The target was a DUF3168 domain-containing protein from Eubacteriales, possibly a single domain of a longer chain. Its binding site ran along a helix near the N-terminus and over the neighbouring loop and strand.

Target sequence: MLSVWNKVNKRMMQKLKTDPDAPYPKLYLTSTDLSGAPTQLPCLYIKSLGEPTTGRDFQNTQCYITSTIELHAYSAASPNGSQTEARKIMDAAGDVMLGMGYELIAGPYPDNREYFRIIARFRRIVGDGDEL

Starting design, a helical minibinder of 93 residues: SLSAYSKEELASFYSSLLDLLEEAMNLEDKELSESLNNFINYVAAGKEEFTEKDSPLPEIYELHKELVEHPSEETQKSAYERIKARVEAKKNQ

Co-folded model of the target and the binder:
Amino acid sequence: MLSVWNKVNKRMMQKLKTDPDAPYPKLYLTSTDLSGAPTQLPCLYIKSLGEPTTGRDFQNTQCYITSTIELHAYSAASPNGSQTEARKIMDAAGDVMLGMGYELIAGPYPDNREYFRIIARFRRIVGDGDEL
Amino acid sequence: SLSAYSKEELASFYSSLLDLLEEAMNLEDKELSESLNNFINYVAAGKEEFTEKDSPLPEIYELHKELVEHPSEETQKSAYERIKARVEAKKNQ
Repeated sequence: MLSVWNKVNKRMMQKLKTDPDAPYPKLYLTSTDLSGAPTQLPCLYIKSLGEPTTGRDFQNTQCYITSTIELHAYSAASPNGSQTEARKIMDAAGDVMLGMGYELIAGPYPDNREYFRIIARFRRIVGDGDEL
Repeated sequence: SLSAYSKEELASFYSSLLDLLEEAMNLEDKELSESLNNFINYVAAGKEEFTEKDSPLPEIYELHKELVEHPSEETQKSAYERIKARVEAKKNQ
């Protein structure tokens, strides 16, 4: 089975936190089920909405999936965070997704609560041999 | 101290731990998944304090303590192998 969201997690960790020039080394990255408000801020939640097979295993040699990733960028309420911080995190994370060949299909939308949140969705069709 | 590790050592370590996190999530082991996610984030941020408040799993916060107090490639490998053993035990249930 293809698993591209782990590759997304690795690239996000690298580009946002661990590379020498990474802009957000203290950003909390999570791909686990975030059923409530994040416990650590600022946060990027990388949610896979699914990797359904496109269904050509017998006929065309390869299995393809459609990978849909929803990103949630969070920043704390003022004065510890800002809408601008959440947007800048989303811009950086979105650039990582675009660099991995994903297409923005929804958002970025603000969805603020007691904290600032930006949400966007990205999609790509990925084959077994595709590099991300 | 976590600063004793090279960036290359840490990058390889994070990559291998993210593979184990994916396995834990596929097994629906929420407790291990949350603990691993916190562990990876704390190591990546250079945070040297990680306790039972950050993970209910003793093996996870003990491994973090070992990484901080006894920095070495062997300590990283030991941590990886012990988490992998936990995942493999779950698969056999």

The binder's first helix lay against the target helix, with Asp19 and Glu22 facing the target's Lys10 and Asn6. From its second helix, Asn37, Asn38 and Asn41 hydrogen bonded to the target strand around Tyr28 and Leu29. Every structure and effect described here came from computer prediction, and none was measured. Each mutant was built on and compared with the template, the best design up to that point.

Ala44Glu was expected to reduce affinity sharply. The alanine had lightly touched the target's Met13, Lys17, Thr18 and Pro25, and the mutant could not be placed reliably. A long, charged side chain probably found too little room and too little water there.

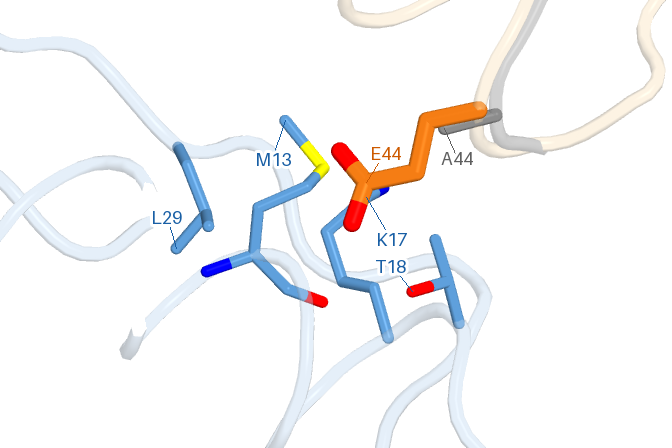
Ala44Glu laid onto the template's pose near target Met13, Lys17 and Thr18, with the old side chain gray, the new one orange and target residues blue. In every panel, a dashed line is a polar contact in that particular model; the discussion ignores those that don't recur across predictions.

Asn37Ile with Asn41Ala also brought a large expected loss of affinity. Both asparagines had hydrogen bonded to the backbone of target Leu29, and Asn37 also to target Tyr28 and Thr30. No dependable pose remained. An exposed strand backbone offers polar groups that an amide can satisfy and a hydrocarbon cannot, which may explain the loss.

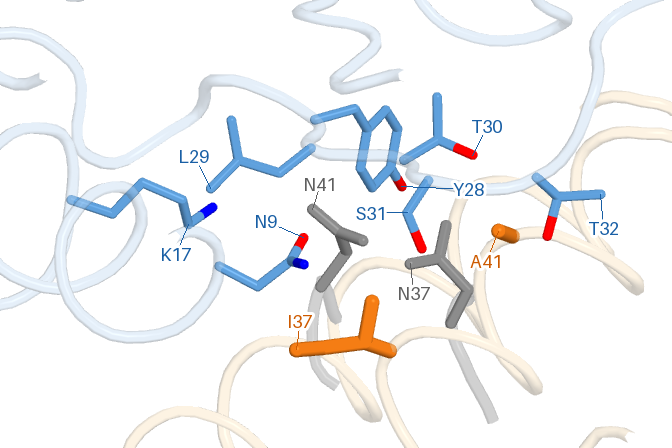
Asn37Ile and Asn41Ala beside target Tyr28, Leu29 and Thr30.

Together, Asn26Asp, Lys47Asp and Glu73Ile were expected to enhance affinity, and this mutant became the template. Asp26 just reached target Asn6, Asp47 gave up a faint contact with target Gln40, and position 73 stayed out of contact. The pose shifted, bringing binder Leu18 onto target Met13 and binder Glu22 into a salt bridge with target Lys7, while some hydrogen bonds from the first helix were lost. Added negative charge may have suited the lysine-rich site, but no single change could be credited.

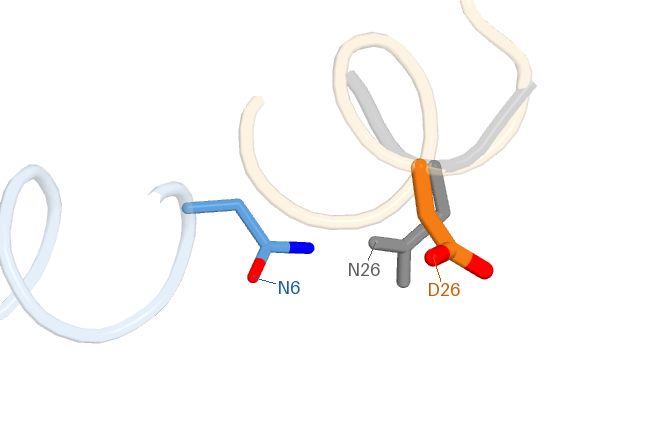
Asn26Asp near target Asn6, with the old binder laid onto the new pose.

Glu22Ala with Ile40Pro was expected to weaken binding greatly. Glu22 had formed salt bridges with target Lys7 and Lys10, while Ile40 had grazed target Met13, Lys17 and Thr18. The mutant had no trustworthy pose. Either the missing charge or a proline disrupting the second helix could have been responsible.

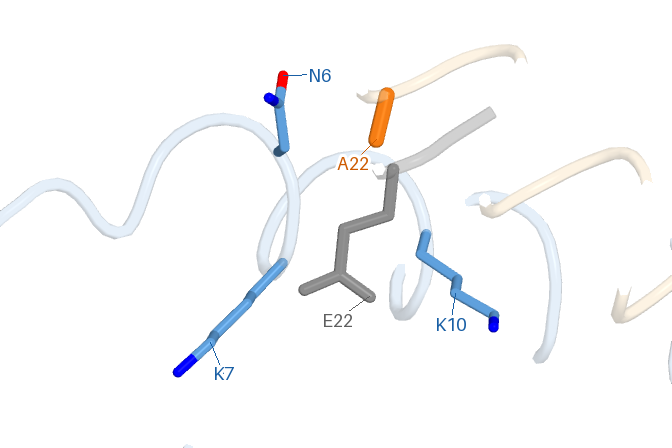
Glu22Ala beside target Asn6, Lys7 and Lys10.

A steep fall in affinity was predicted for Tyr14Glu, Met25Leu and Asn37Leu combined. Tyr14 had rested on target Thr18, and Met25 on target Trp5, Asn6 and Asn9. The new arrangement was too uncertain to read. Leucine could not keep Asn37's hydrogen bond to the backbone of target Leu29, one plausible cause among the three.

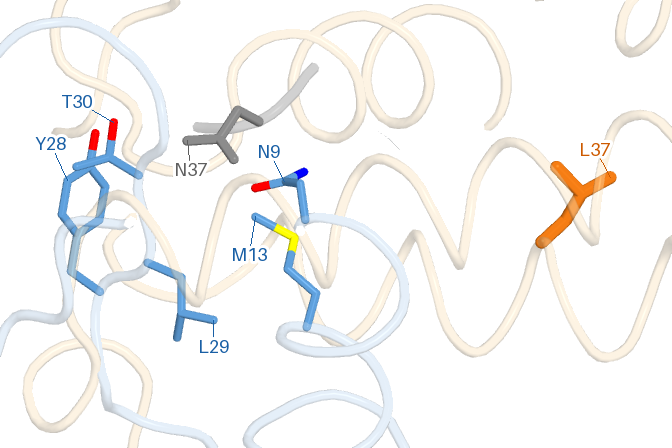
Asn37Leu laid onto the template's pose near target Tyr28, Leu29 and Thr30.

Leu21Arg with Ala45Leu was expected to reduce affinity. Leu21 had packed against target Met13, whereas the arginine only brushed target Asn9 and Ser31. Leu45 still touched target Lys26 but lost the hydrogen bonds that the alanine's backbone had made to it and to target Pro25. The larger side chain may have held the binder's main chain away from that loop.

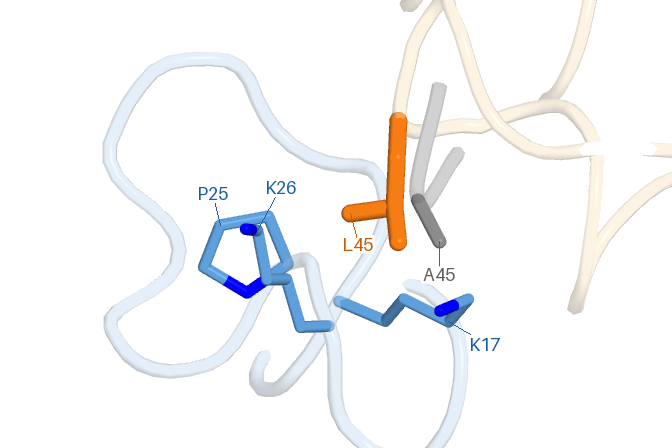
Ala45Leu against target Lys17, Pro25 and Lys26.

For Leu18Glu with Asp19Gly, the expected drop in affinity was large. Leu18 had lain on target Met13 and Thr18, and Asp19 had paired with target Lys10. No convincing complex emerged. The changes put a charge against a partly nonpolar surface, removed a salt bridge and introduced a poor helix former, any of which could have mattered.

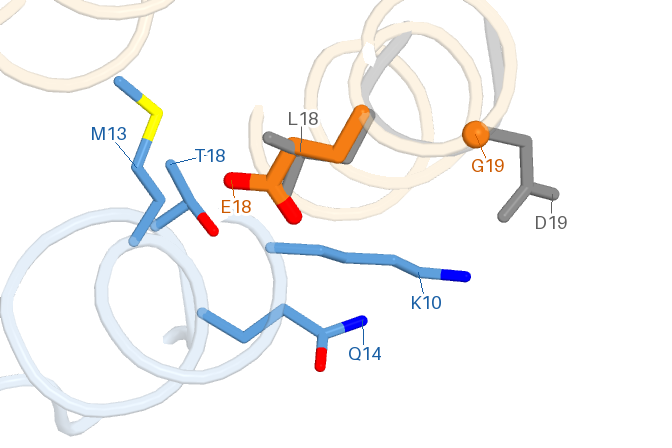
Leu18Glu and Asp19Gly laid onto the template's pose near target Lys10, Met13 and Thr18.

Asn37Asp alone was expected to lower affinity. The aspartate hydrogen bonded to target Thr30 and Thr32 in place of the Leu29 backbone. The pose moved, separating binder Leu18 from target Met13 and binder Glu22 from target Lys7. Aspartate has nearly the shape of asparagine but cannot donate a hydrogen bond, so the strand probably needed a donor here.

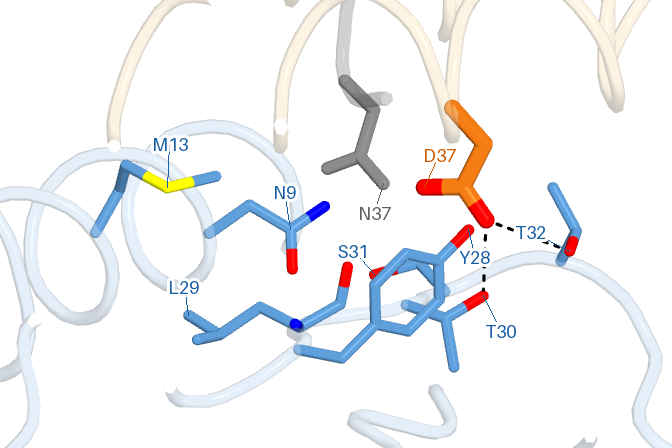
Asn37Asp beside target Leu29, Thr30 and Thr32.

Leu18Tyr with Tyr42Asn was likewise expected to reduce affinity. Tyr18 kept contact with target Met13 but left Thr18 for the target's Asn9 and Lys10, and Asn42 lost the tyrosine's hydrogen bond to target Gln40. In the shifted pose, binder Glu22 no longer paired with target Lys7 or Lys10. The ring at 18 may have displaced the first helix.

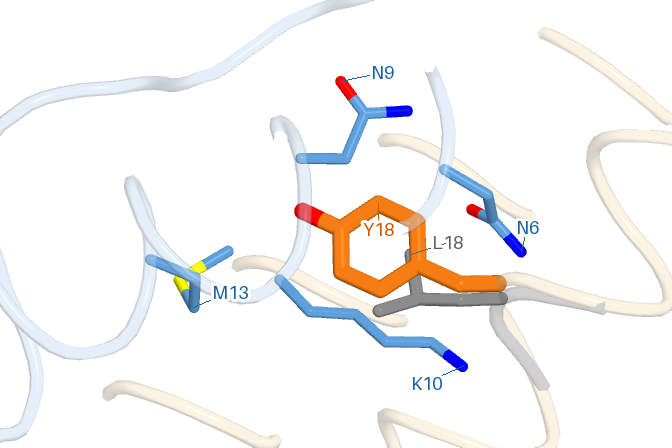
Leu18Tyr near target Asn9, Lys10 and Met13, with the old binder laid onto the new pose.

Ala11His with Leu18Asp cut the expected affinity severely. Ala11 had sat against target Pro20, and Leu18 against target Met13 and Thr18. The mutant could not be positioned with confidence. As with glutamate, an acid at 18 may have been costly to bury, though histidine could also have crowded the proline.

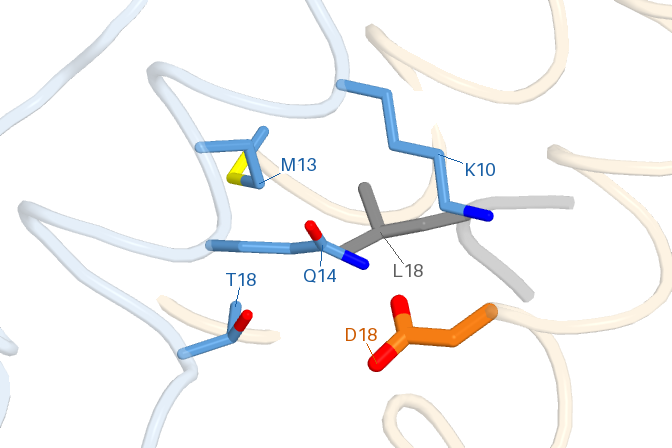
Leu18Asp near target Lys10, Met13, Gln14 and Thr18.

Tyr14Leu was expected to enhance affinity and gave the next template. The leucine touched target Thr18 more lightly than the tyrosine had. As the pose shifted, binder Asp19 and Asn37 gained hydrogen bonds to target Asn6 and Tyr28 respectively, although binder Glu22 lost its salt bridges. Local contacts did not explain the gain, but a smaller side chain may have let the helices settle better.

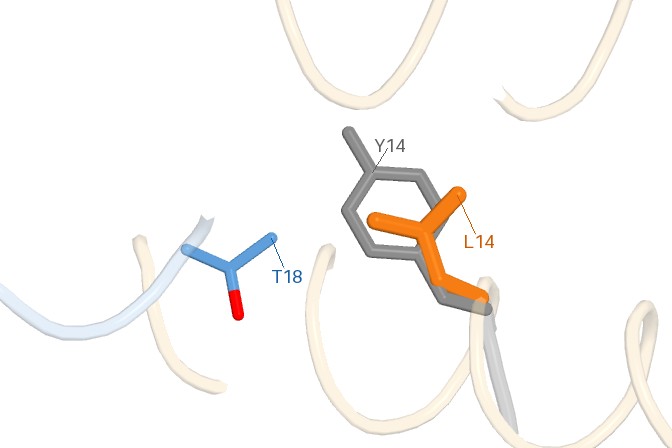
Tyr14Leu beside target Thr18, with the old binder laid onto the new pose.

With Leu18Asn and Leu63Ile, expected affinity rose, and the mutant replaced the template. Asn18 traded the leucine's packing on target Lys10 and Met13 for a hydrogen bond to target Thr18. Position 63, in the third helix, had no lasting target contact before or after. The pose adjusted, seating binder Ala11 on target Pro20 and binder Leu14 on target Thr18. A compact, neutral amide plausibly suited this partly polar spot, though its effect was not isolated.

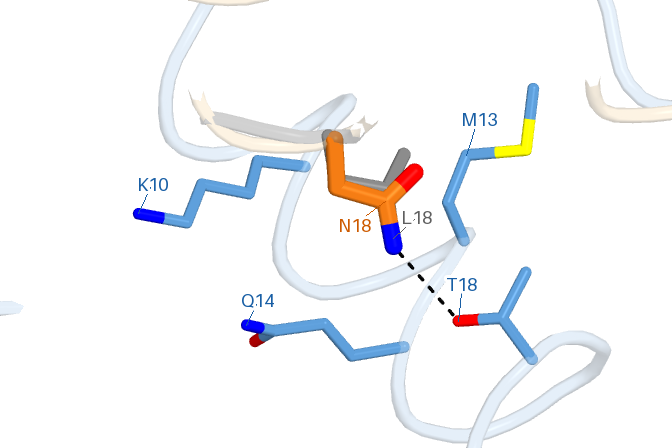
Leu18Asn near target Lys10, Met13 and Thr18, with the old binder laid onto the new pose.

Asp19Tyr was expected to reduce affinity. The aspartate's salt bridge to target Lys10 gave way to glancing contacts with that lysine and target Gln14. This suggested that complementary charge was worth more here than a large ring.

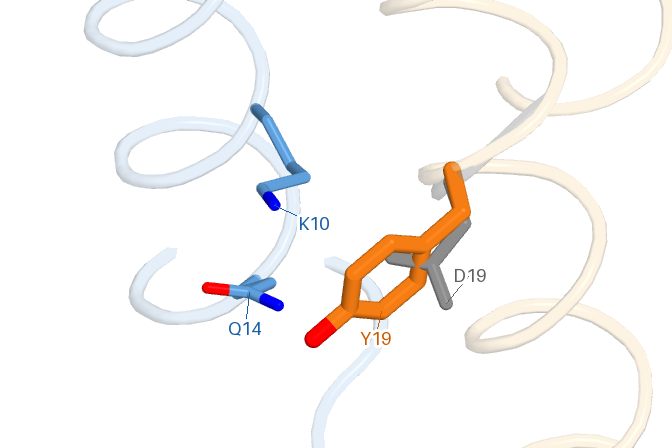
Asp19Tyr beside target Lys10 and Gln14.

On its own, Asn41Ile caused a large expected loss of affinity. Asn41 had nestled among target Lys17, Tyr28 and Leu29 while hydrogen bonding to the Leu29 backbone. No reliable pose was found for the mutant. Isoleucine, like the earlier alanine, could not make that bond, so the amide appeared to be an anchor.

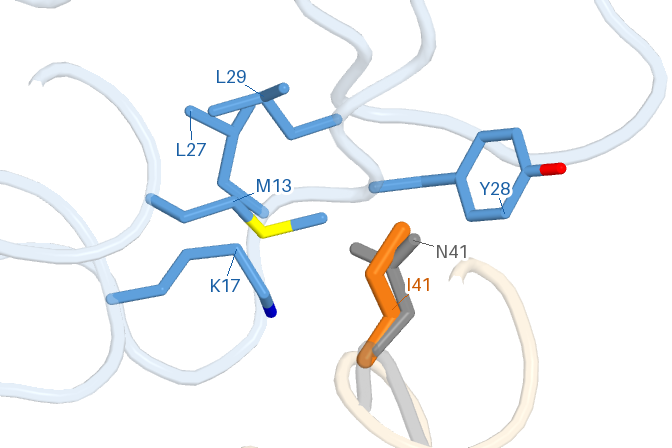
Asn41Ile laid onto the template's pose near target Lys17, Tyr28 and Leu29.

Tyr42Glu with Ala44Met was expected to reduce affinity greatly. Tyr42 had both packed against and hydrogen bonded to target Gln40, and Ala44 had sat close to target Lys17, Thr18 and Pro25. The mutant's placement was uncertain. Since methionine and glutamate at 44 both accompanied large losses, crowding seemed likely, though losing the tyrosine may have contributed.

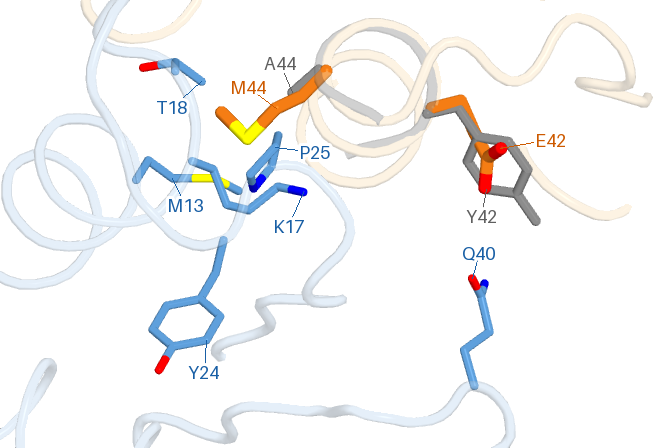
Tyr42Glu and Ala44Met laid onto the template's pose near target Lys17, Thr18, Pro25 and Gln40.

Expected affinity fell steeply with Glu22Tyr and Met25Tyr. Tyr22 packed on target Asn6, Asn9 and Lys10 but could not replace the glutamate's salt bridges to target Lys7 and Lys10. Tyr25 left the methionine's place on target Trp5, Asn6 and Asn9 and only skimmed target Thr32. Binder Asn18 also lost its bond to target Thr18. Rigid rings seemed poor substitutes for a charge and a flexible chain.

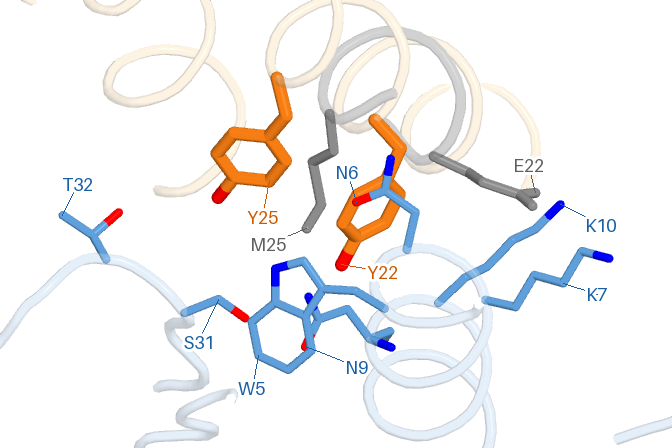
Glu22Tyr and Met25Tyr near target Trp5, Asn6, Lys7 and Lys10.

Asp26Ser was expected to leave affinity essentially unchanged, and the template kept its aspartate. Both side chains made only marginal contact with target Asn6, suggesting that a charge at 26 mattered little in this design.

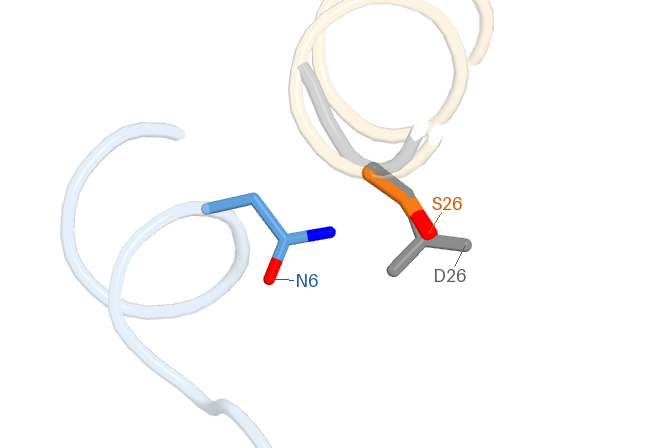
Asp26Ser beside target Asn6.

Lys7Arg, Asp19Glu and Met25Ile together were expected to reduce affinity. Arg7 turned a faint contact with target Pro20 into hydrogen bonds to the backbone of target Pro20 and Ala22, and Glu19 kept the salt bridge to target Lys10. However, Ile25 lost contact with target Trp5, and binder Asn18 lost its bond to target Thr18. The shorter, branched isoleucine may have cost more than the new bonds returned.

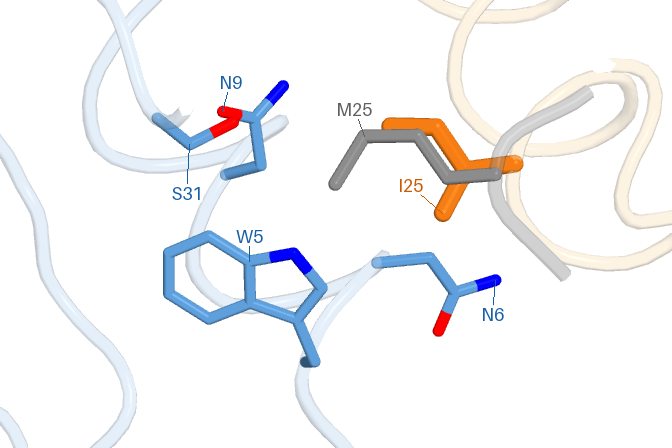
Met25Ile near target Trp5, Asn6 and Asn9.

Leu14Gln with Leu21Tyr was expected to weaken binding sharply. Gln14 stayed on target Thr18 and added a hydrogen bond to the backbone of target Lys17. Tyr21 pressed on target Lys10 and Met13, where the leucine had only grazed target Asn9 and Met13. The pose shifted, parting binder Asp19 from target Lys10 and binder Ala11 from target Pro20. The ring may have wedged the first helix out of position.

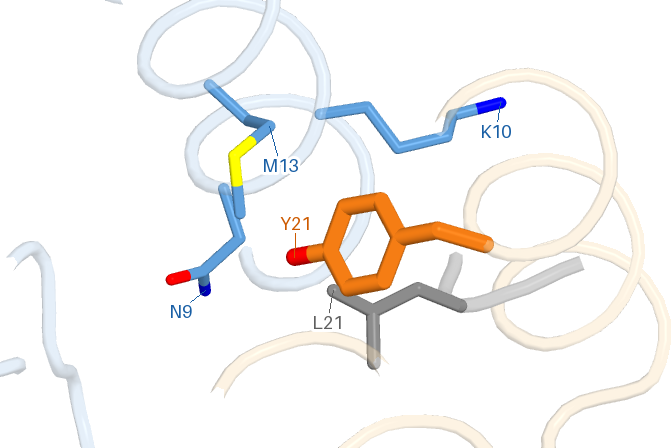
Leu21Tyr near target Asn9, Lys10 and Met13.

The best design overall carried Tyr14Leu, Leu18Asn, Asn26Asp, Lys47Asp, Leu63Ile and Glu73Ile. Its modelled interface was confident, and its expected affinity was far above that of the starting design.

Final sequence: SLSAYSKEELASFLSSLNDLLEEAMDLEDKELSESLNNFINYVAAGDEEFTEKDSPLPEIYEIHKELVEHPSIETQKSAYERIKARVEAKKNQ

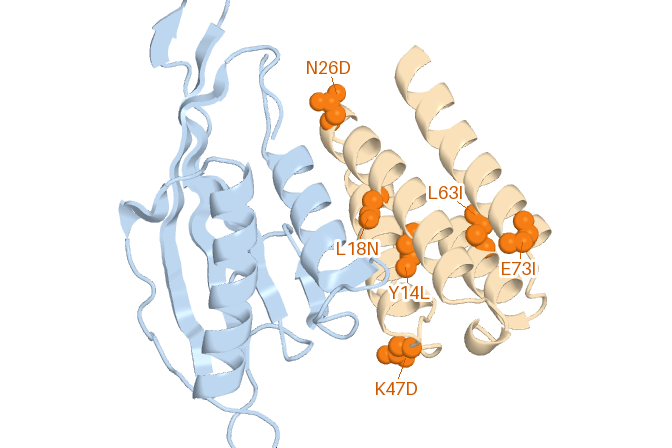
The final complex, with the target pale blue, the binder pale orange and side chains that differ from the start as orange spheres.

Along the target strand, the predictions favored asparagines at binder positions 37 and 41, hydrogen bonding to the Leu29 backbone, with binder Asn38 and Tyr42 reaching the target's Tyr28 and Gln40. Single changes showed that an acid at 37 or an isoleucine at 41 lowered expected affinity. Beside the target loop, the predictions favored alanine at binder positions 44 and 45, apparently leaving room for a close backbone approach to Pro25 and Lys26.

Along the target helix, they favored acids at binder positions 19 and 22 facing Lys7 and Lys10, and methionine at 25 reaching Trp5. Near target Thr18, they preferred leucine to tyrosine at binder position 14, and a neutral asparagine at 18. The evidence for 18, 21, 22, 25 and 45 came only from combined changes and was therefore less certain. With that caution, the predictions argued against acids at 18, aromatic replacements at 18, 19, 21, 22 and 25, added bulk at 44 and 45, and any loss of the amides that met the strand.